Q: The target is a bacterial polymerase nucleotidyl transferase domain-containing protein.

Target sequence: MKITKDKNLKIFIDQLRKHFGRNLKKIILFGSRARGDYTDDSDYDFILIFDEVTPQIKNKLDGLCLEMLLEHEMVISDFALTEEDLERKRYEPFIMNAKREGVLL

Starting minibinder: MTSEEIVRRAHDLLRELVRDQPERRDFAFEILDRAIDHLRENPYSERARRKIKAALRNLFKRLQLSDRDADELFDLIIAVVDAEN

This is the structural model for those sequences.
């Protein structure tokens, strides 16, 4: 199934852009949902790149993730990072996985 | 034990788990209340049970709580649903 035809993914992406606007620079899906070898029970793994990551940004993101669970049974595993964080963490396994398999949304 | 007594025990457990995070208490109780309601609406769905269990583990990480804590709460939620059905 194409990623762009995933209804819940589209809802989440729309909500991310609505809530965060230009502060959210990149949305990167990785893991099984990006590779295509997922099951219905698989989490959606994201790297989300912001201009800055404040406690307010984290609180809004956690609330959105709870909403996606409650309304759509969508389990989201996310890493909220700046570009500086991304460079600093470049050798961590999840970053290396996202570079290899990630889908920029 | 009645389902209402189990619900109260689940709230008491969660209150203890998040006692050091008073600003996150409302979020935690919303997780619990919504998870109970979802499973009440789907009492025999294995898919719903698996999704809620995984969701609790994911959401508990956001509260800096362990998978074991999430699983303990999940067992109480299942006990509520079982007591009602």
């Amino acid at each position: 199934m194409k990623i762009t035809k995933d209804k819940n993914l589209k809802i989440f992406i729309d909500q991310l852009r609505k809530h965060f606007g230009r502060n959210l620079k990149k949305i990167i899906l990785f893991g099984s949902r990006a590779r295509g070898d997922y099951t219905d029970d698989s989490d959606y793994d994201f790297i989300l790149i912001f201009d800055e990551v404040t406690p307010q940004i984290k609180n809004k993101l956690d609330g959105l993730c709870l909403e996606m669970l409650l309304e759509h049974e969508m389990v989201i595993s996310d890493f909220a990072l700046t570009e500086e964080d991304l460079e600093r963490k470049r050798y961590e396994p999840f970053i290396m996985n996202a570079k290899r398999e990630g889908v920029l949304l | 034990m009645t389902s209402e007594e189990i619900v109260r025990r689940a709230h008491d457990l969660l209150r203890e788990l998040v006692r050091d995070q008073p600003e996150r208490r409302d979020f935690a109780f919303e997780i619990l209340d919504r998870a109970i309601d979802h499973l009440r609406e789907n009492p025999y769905s294995e898919r719903a049970r698996r999704k809620i269990k995984a969701a609790l583990r994911n959401l508990f990480k956001r509260l800096q709580l362990s998978d074991r804590d999430a699983d303990e709460l999940f067992d109480l939620i299942i006990a509520v649903v079982d007591a009602e059905n």

A: All structures and binding outcomes here are computed predictions, with nothing measured.

Q: Binder Lys51, in helix 3, only grazes target Asp40 and Glu73. What does Lys51 to Arg do?

A: Predicted binding is essentially unchanged, and the parent sequence stays. Arginine hydrogen-bonds to both residues' backbones and forms salt bridges with target Asp41 and Glu73. Such links may gain little over contact with water.

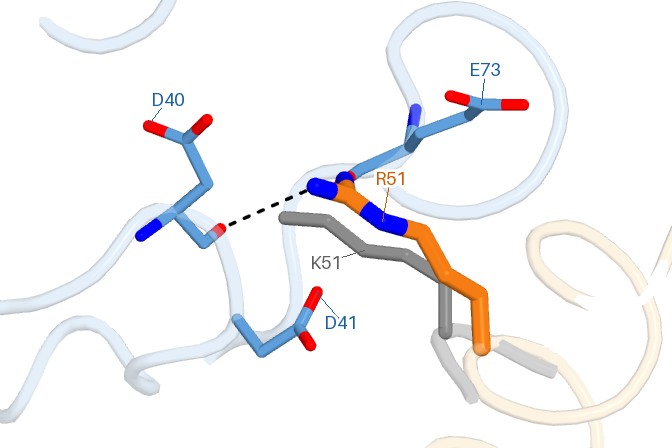
Lys51 to Arg by target Asp40, Asp41 and Glu73, with the old side chain gray, the new orange and target residues blue. The close-ups each come from a single predicted structure, whose polar contacts are dashed; the description keeps to bonds found in a majority of the models.

Q: Binder Leu59, in helix 3, packs against target Leu66 and Leu69. What about Leu59 to Phe?

A: Predicted binding is greatly improved, making this the parent sequence. The ring lies against target Asp62, while binder Glu23 gains contacts with target Pro55 and Asn59. The broader side chain may seat the helices more favorably.

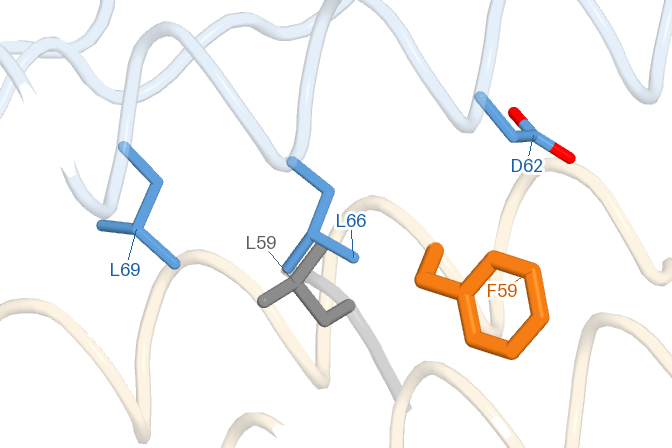
Leu59 to Phe by target Asp62, Leu66 and Leu69.

Q: In helix 3, binder Arg47 forms salt bridges with target Asp40 and Glu73, and binder Arg50 with target Asp41. What follows from Arg47 to Gln with Arg50 to Tyr?

A: The pair reduces predicted binding and is dropped. Both replacements merely brush the target's acidic loops. Losing positive charge there is the likely cost, though the edits cannot be separated.

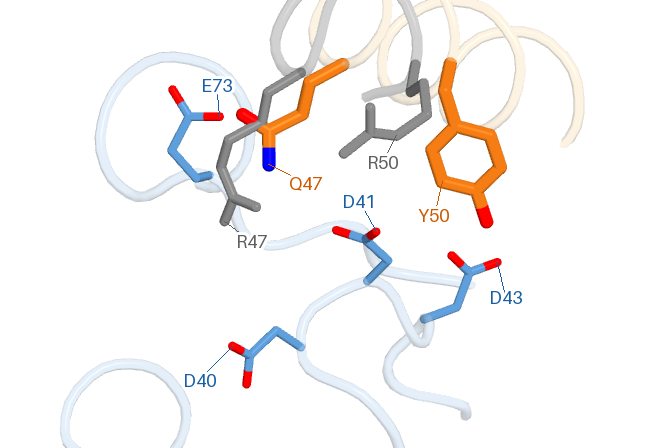
Arg47 to Gln and Arg50 to Tyr by target Asp40, Asp41, Asp43 and Glu73.

Q: Binder Arg24, in helix 2, touches target Lys58, hydrogen-bonds to Asn59 and pairs with Asp62. Binder Ala54, in helix 3, rests on target Val75. What about Arg24 to Ile with Ala54 to Val?

A: Predicted binding is sharply reduced, so neither is kept. Valine still meets target Val75, but isoleucine makes no lasting contact. The loss of arginine's reach and charge is a plausible cause.

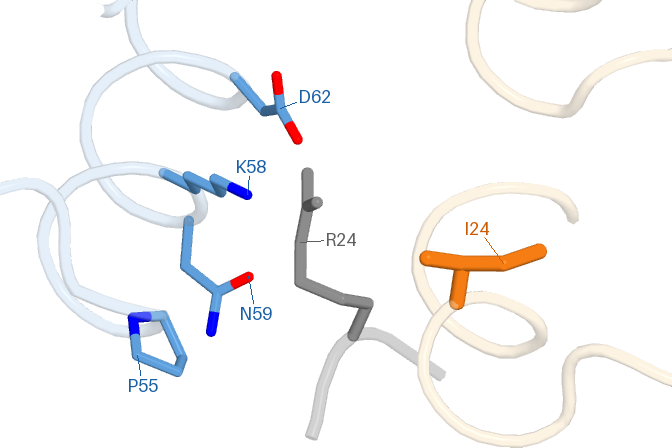
Arg24 to Ile by target Pro55, Lys58, Asn59 and Asp62.

Q: Binder Asn58, in helix 3, hydrogen-bonds to target Asp43 and Ser77, and binder Phe59 lies on target Asp62. How does Asn58 to His with Phe59 to Ile fare?

A: Predicted binding is much reduced, and the parent sequence stands. Histidine only skims target Ile76 and Ser77, and isoleucine hardly reaches target Leu66. The lost hydrogen bonds, the lost ring or both could be responsible.

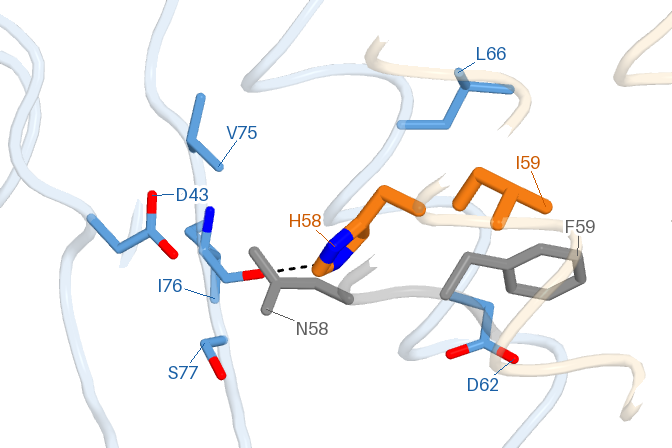
Asn58 to His and Phe59 to Ile by target Asp43, Asp62, Leu66 and Ser77.

Q: Binder Ala54 and Phe59 contact target Val75 and Asp62, respectively. What about Ala54 to Asn with Phe59 to Asn?

A: This design is set aside, with predicted binding greatly reduced. Binder Asn54 has no stable contact, and binder Asn59 just grazes target Leu69. Small polar groups probably replace the nonpolar packing poorly.

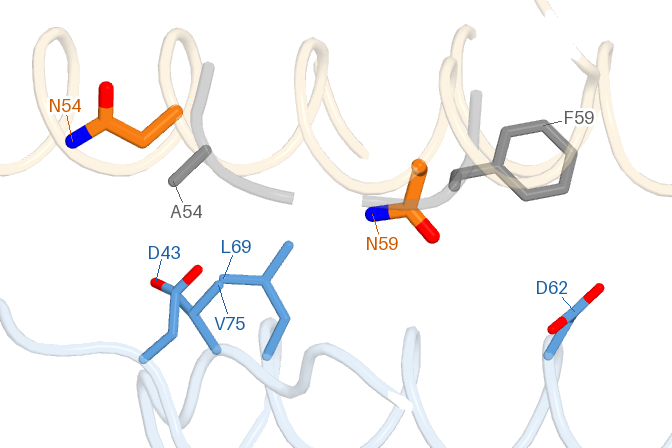
Ala54 to Asn and Phe59 to Asn by target Asp62, Leu69 and Val75.

Q: Binder Arg50 pairs with target Asp41, and binder Asn58 bonds to target Asp43 and Ser77. What comes of Arg50 to Lys with Asn58 to Met?

A: Predicted binding is strongly reduced, and both are discarded. Lysine keeps the salt bridge, whereas methionine packs against target Ile76 and Ser77 without asparagine's hydrogen bonds. That points toward binder position 58 without proving it.

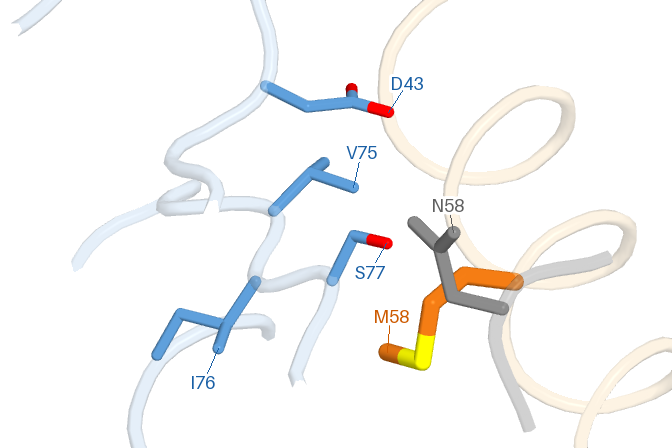
Asn58 to Met by target Asp43, Val75, Ile76 and Ser77.

Q: Binder Ile31, in helix 2, lightly touches target Leu66. What if Ile31 to Val accompanies Asn58 to Thr, at the site bonded to target Asp43 and Ser77?

A: Predicted binding is reduced, so the parent sequence remains. Valine settles against target Leu66, but threonine holds no steady contact. It may be too short to reproduce asparagine's bonds.

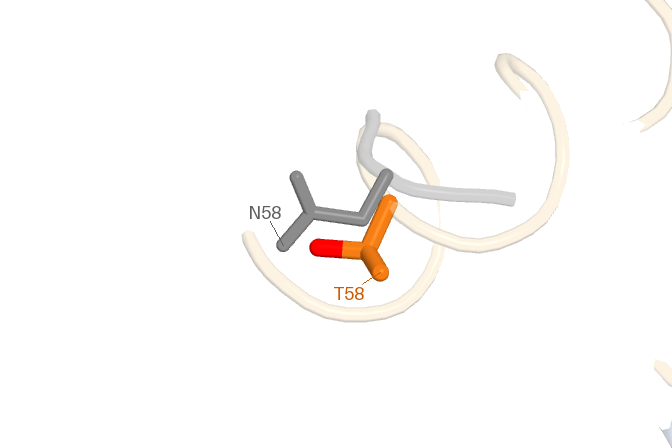
Asn58 to Thr, with the old binder laid onto the new pose.

Q: Binder Ala54 sits against target Val75. What does Ala54 to Arg do?

A: It leaves predicted binding about the same and is not adopted. Arginine keeps that contact, pairs with target Asp43 and bonds to the backbone of target Asp41. The cost of immobilizing a long side chain may offset these gains.

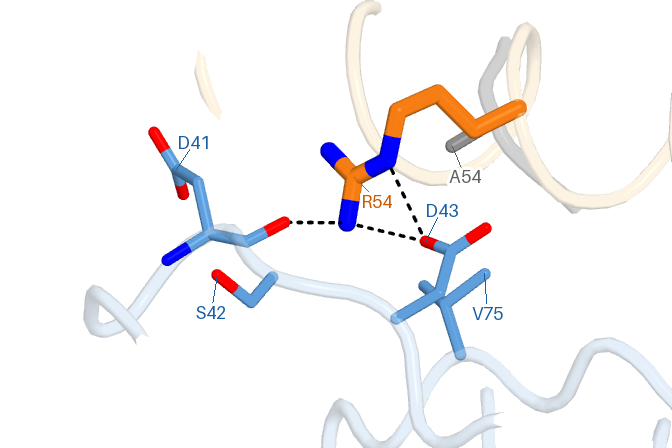
Ala54 to Arg by target Asp41, Ser42, Asp43 and Val75.

Q: Binder Phe27, in helix 2, covers target Asp62 and Gly63. Binder Arg62, in helix 3, pairs with target Asp62 and Asp78 and bonds to the Ile76 backbone. What about Phe27 to Arg with Arg62 to Tyr?

A: Predicted binding is greatly reduced, and the design is dropped. Its placement on the target is too uncertain to read contacts from. Charge at a packing site, or a ring replacing salt bridges, could each be disruptive.

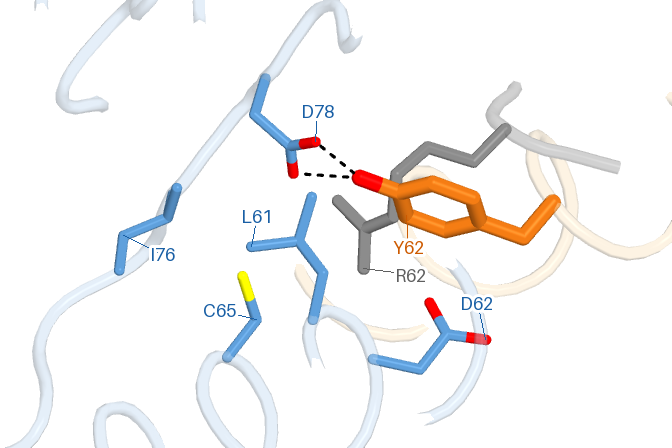
Arg62 to Tyr by target Asp62, Cys65, Ile76 and Asp78.

Q: Binder His38, in helix 2, leans on target Leu70, and binder Phe59 on target Asp62. How does His38 to Ala with Phe59 to Leu turn out?

A: Predicted binding is heavily reduced, and neither edit stays. The binder shifts, alanine loses touch, and leucine returns to target Leu66. Undoing the earlier phenylalanine gain probably explains much of this, leaving alanine's share unknown.

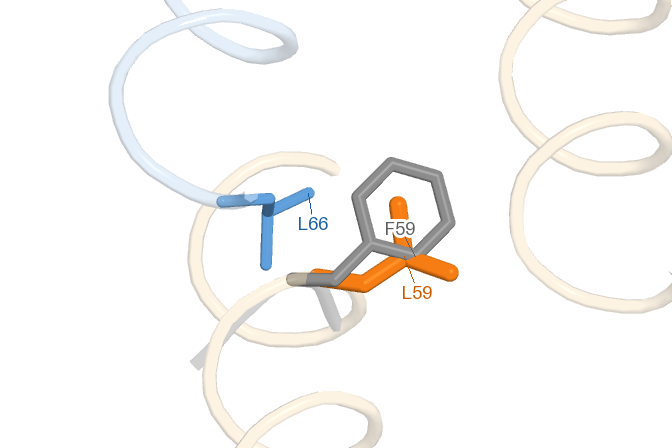
Phe59 to Leu by target Leu66, with the old binder laid onto the new pose.

Q: Binder Arg34, in helix 2, lies across target Leu66 and Leu70 and pairs with Glu67. What about Arg34 to Leu?

A: This edit alone greatly reduces predicted binding and is rejected. Leucine retains only the target Leu66 contact. Arginine seems to suit this spot because its stem covers nonpolar surface while its tip reaches the acid.

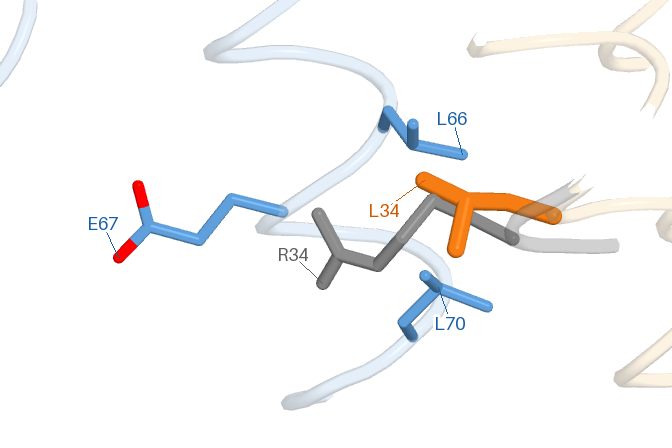
Arg34 to Leu by target Leu66, Glu67 and Leu70.

Q: Binder Arg24 engages target Lys58, Asn59 and Asp62, the last shared with binder Phe59. What follows from Arg24 to Leu with Phe59 to Asn?

A: Predicted binding is severely reduced, so the parent sequence holds. No reliable binding arrangement emerges. Removing both partners of target Asp62 may leave that region poorly anchored.

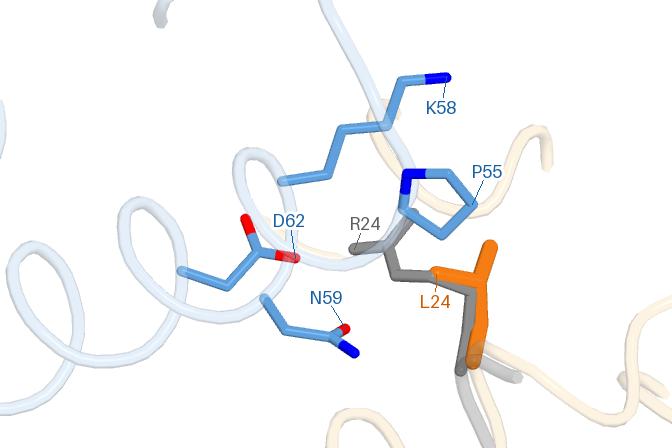
Arg24 to Leu by target Pro55, Lys58, Asn59 and Asp62, with the variant laid onto the earlier pose.

Q: Binder Asn58 hydrogen-bonds to target Asp43 and Ser77. What does Asn58 to Trp do?

A: Predicted binding is greatly reduced, with no dependable placement, and the edit is discarded. Tryptophan is probably too bulky beside the target's strand. Together with the histidine, methionine and threonine designs, this suggests that asparagine's size and hydrogen bonding both matter.

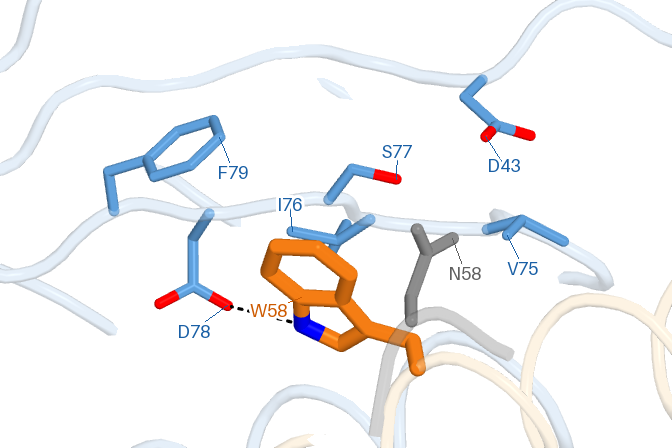
Asn58 to Trp by target Asp43, Ile76, Ser77 and Asp78.

Q: In helix 2, binder Ile31 grazes target Leu66, and binder Ala35 has no regular contact. What about Ile31 to Asn with Ala35 to Leu?

A: Predicted binding is improved, and this becomes the parent sequence. Both new residues pack against target Leu66, while binder Phe27 moves onto target Asn59. Better coverage of that leucine may help, though neither edit can be credited alone.

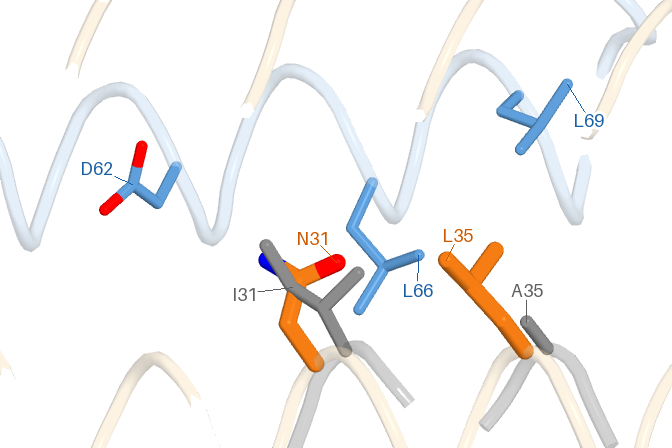
Ile31 to Asn and Ala35 to Leu by target Asp62, Leu66 and Leu69.

Q: Binder Phe27 now touches target Asn59, and binder Asn31 target Leu66. What comes of Phe27 to Ile with Asn31 to Ile?

A: The pair improves predicted binding and is carried forward as the parent sequence. Each isoleucine keeps its predecessor's partner, while binder Leu35 loses its hold on target Leu66. The contacts do not explain the gain, although isoleucine may suit a helix and a neighboring leucine better than asparagine does.

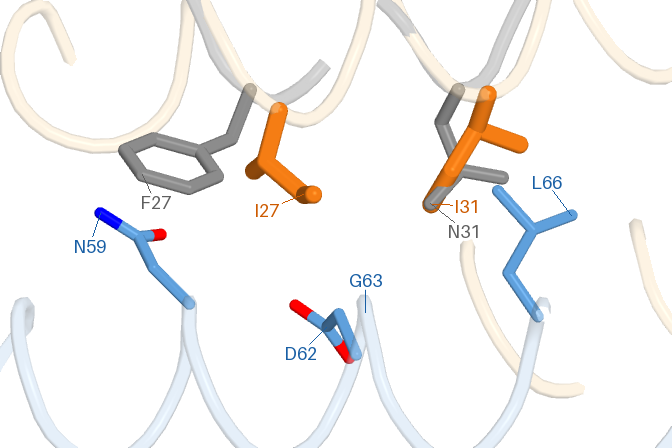
Phe27 to Ile and Asn31 to Ile by target Asn59, Asp62, Gly63 and Leu66.

Q: Binder Glu23, in helix 2, rests on target Pro55 and bonds through its backbone to target Asn59. Binder Arg62 links to target Asp62, Ile76 and Asp78. What about Glu23 to Val with Arg62 to Asn?

A: Predicted binding is effectively unchanged, so the parent sequence stays. Valine preserves glutamate's contacts, and asparagine hydrogen-bonds to target Asp78. Binder Phe59 gains packing with target Cys65 and Leu66, perhaps compensating for the lost salt bridges.

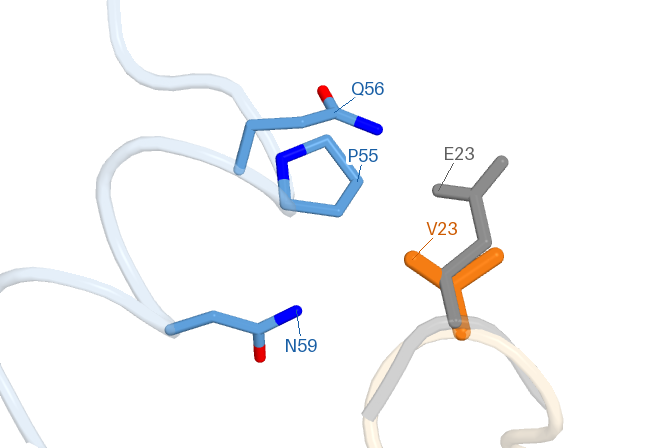
Glu23 to Val by target Pro55, Gln56 and Asn59.

Q: Binder Phe59 lies against target Asp62. What does Phe59 to Tyr do?

A: There is no clear change in predicted binding, and phenylalanine is retained. Tyrosine meets the same target residue, suggesting that the ring is what counts and the hydroxyl adds little.

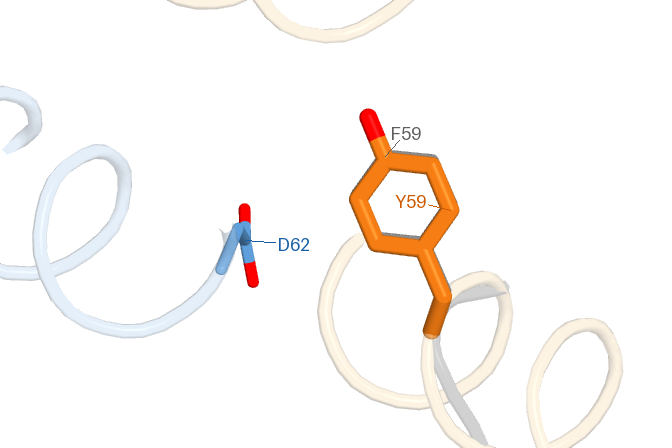
Phe59 to Tyr by target Asp62.

Q: Binder Glu23 contacts target Pro55 and Asn59, and binder His38 target Leu70. How does Glu23 to Gln with His38 to Asn fare?

A: Predicted binding is about level, and the edits are not taken up. Both keep their contacts, and glutamine adds a hydrogen bond to target Gln56. These positions appear to tolerate some variation.

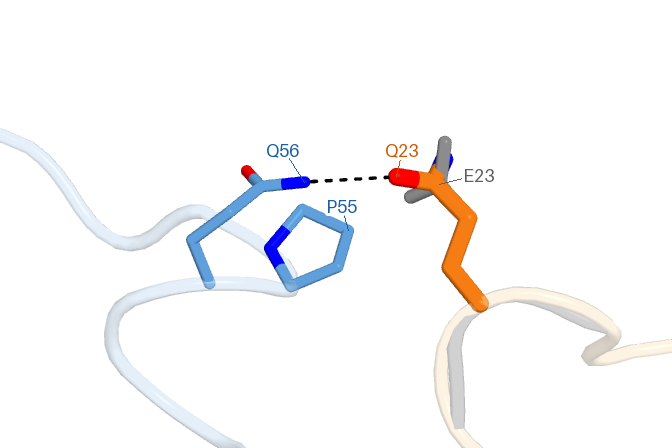
Glu23 to Gln by target Pro55 and Gln56.

Q: Which design is best overall?

A: The one carrying Phe27 to Ile, Ala35 to Leu and Leu59 to Phe, with binder Ile31 restored. Its modelled interface is confident, and its predicted binding is greatly improved over the start.

Final sequence: MTSEEIVRRAHDLLRELVRDQPERRDIAFEILDRLIDHLRENPYSERARRKIKAALRNFFKRLQLSDRDADELFDLIIAVVDAEN

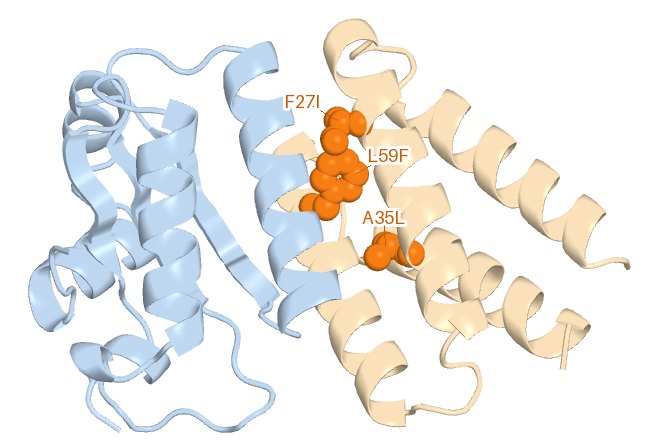
The final complex, with the target pale blue, the binder pale orange and side chains that differ from the start as orange spheres.

Q: What does this target want from a binder?

A: The predictions favor an aromatic ring at binder position 59 against target Asp62, Arg34 spanning target Leu66, Glu67 and Leu70, and Asn58 hydrogen-bonding around target Asp43 and Ile76. Each is supported by a single edit.

Paired edits give weaker support for binder Arg24 near target Asn59 and Asp62, and for positive charge at binder positions 47 and 50 facing the acidic loops. Binder Ile27, Ile31 and Leu35 are favored together, though Leu35 ends without a steady target contact. Binder positions 23, 38 and 62 accept certain substitutions, and arginine at 51 or 54 adds contacts without predicted benefit.

The predictions argue against losing the ring at binder position 59, putting bulk or nonpolar groups at 58, and trading the arginines at 24 or 34 for shorter hydrophobic side chains.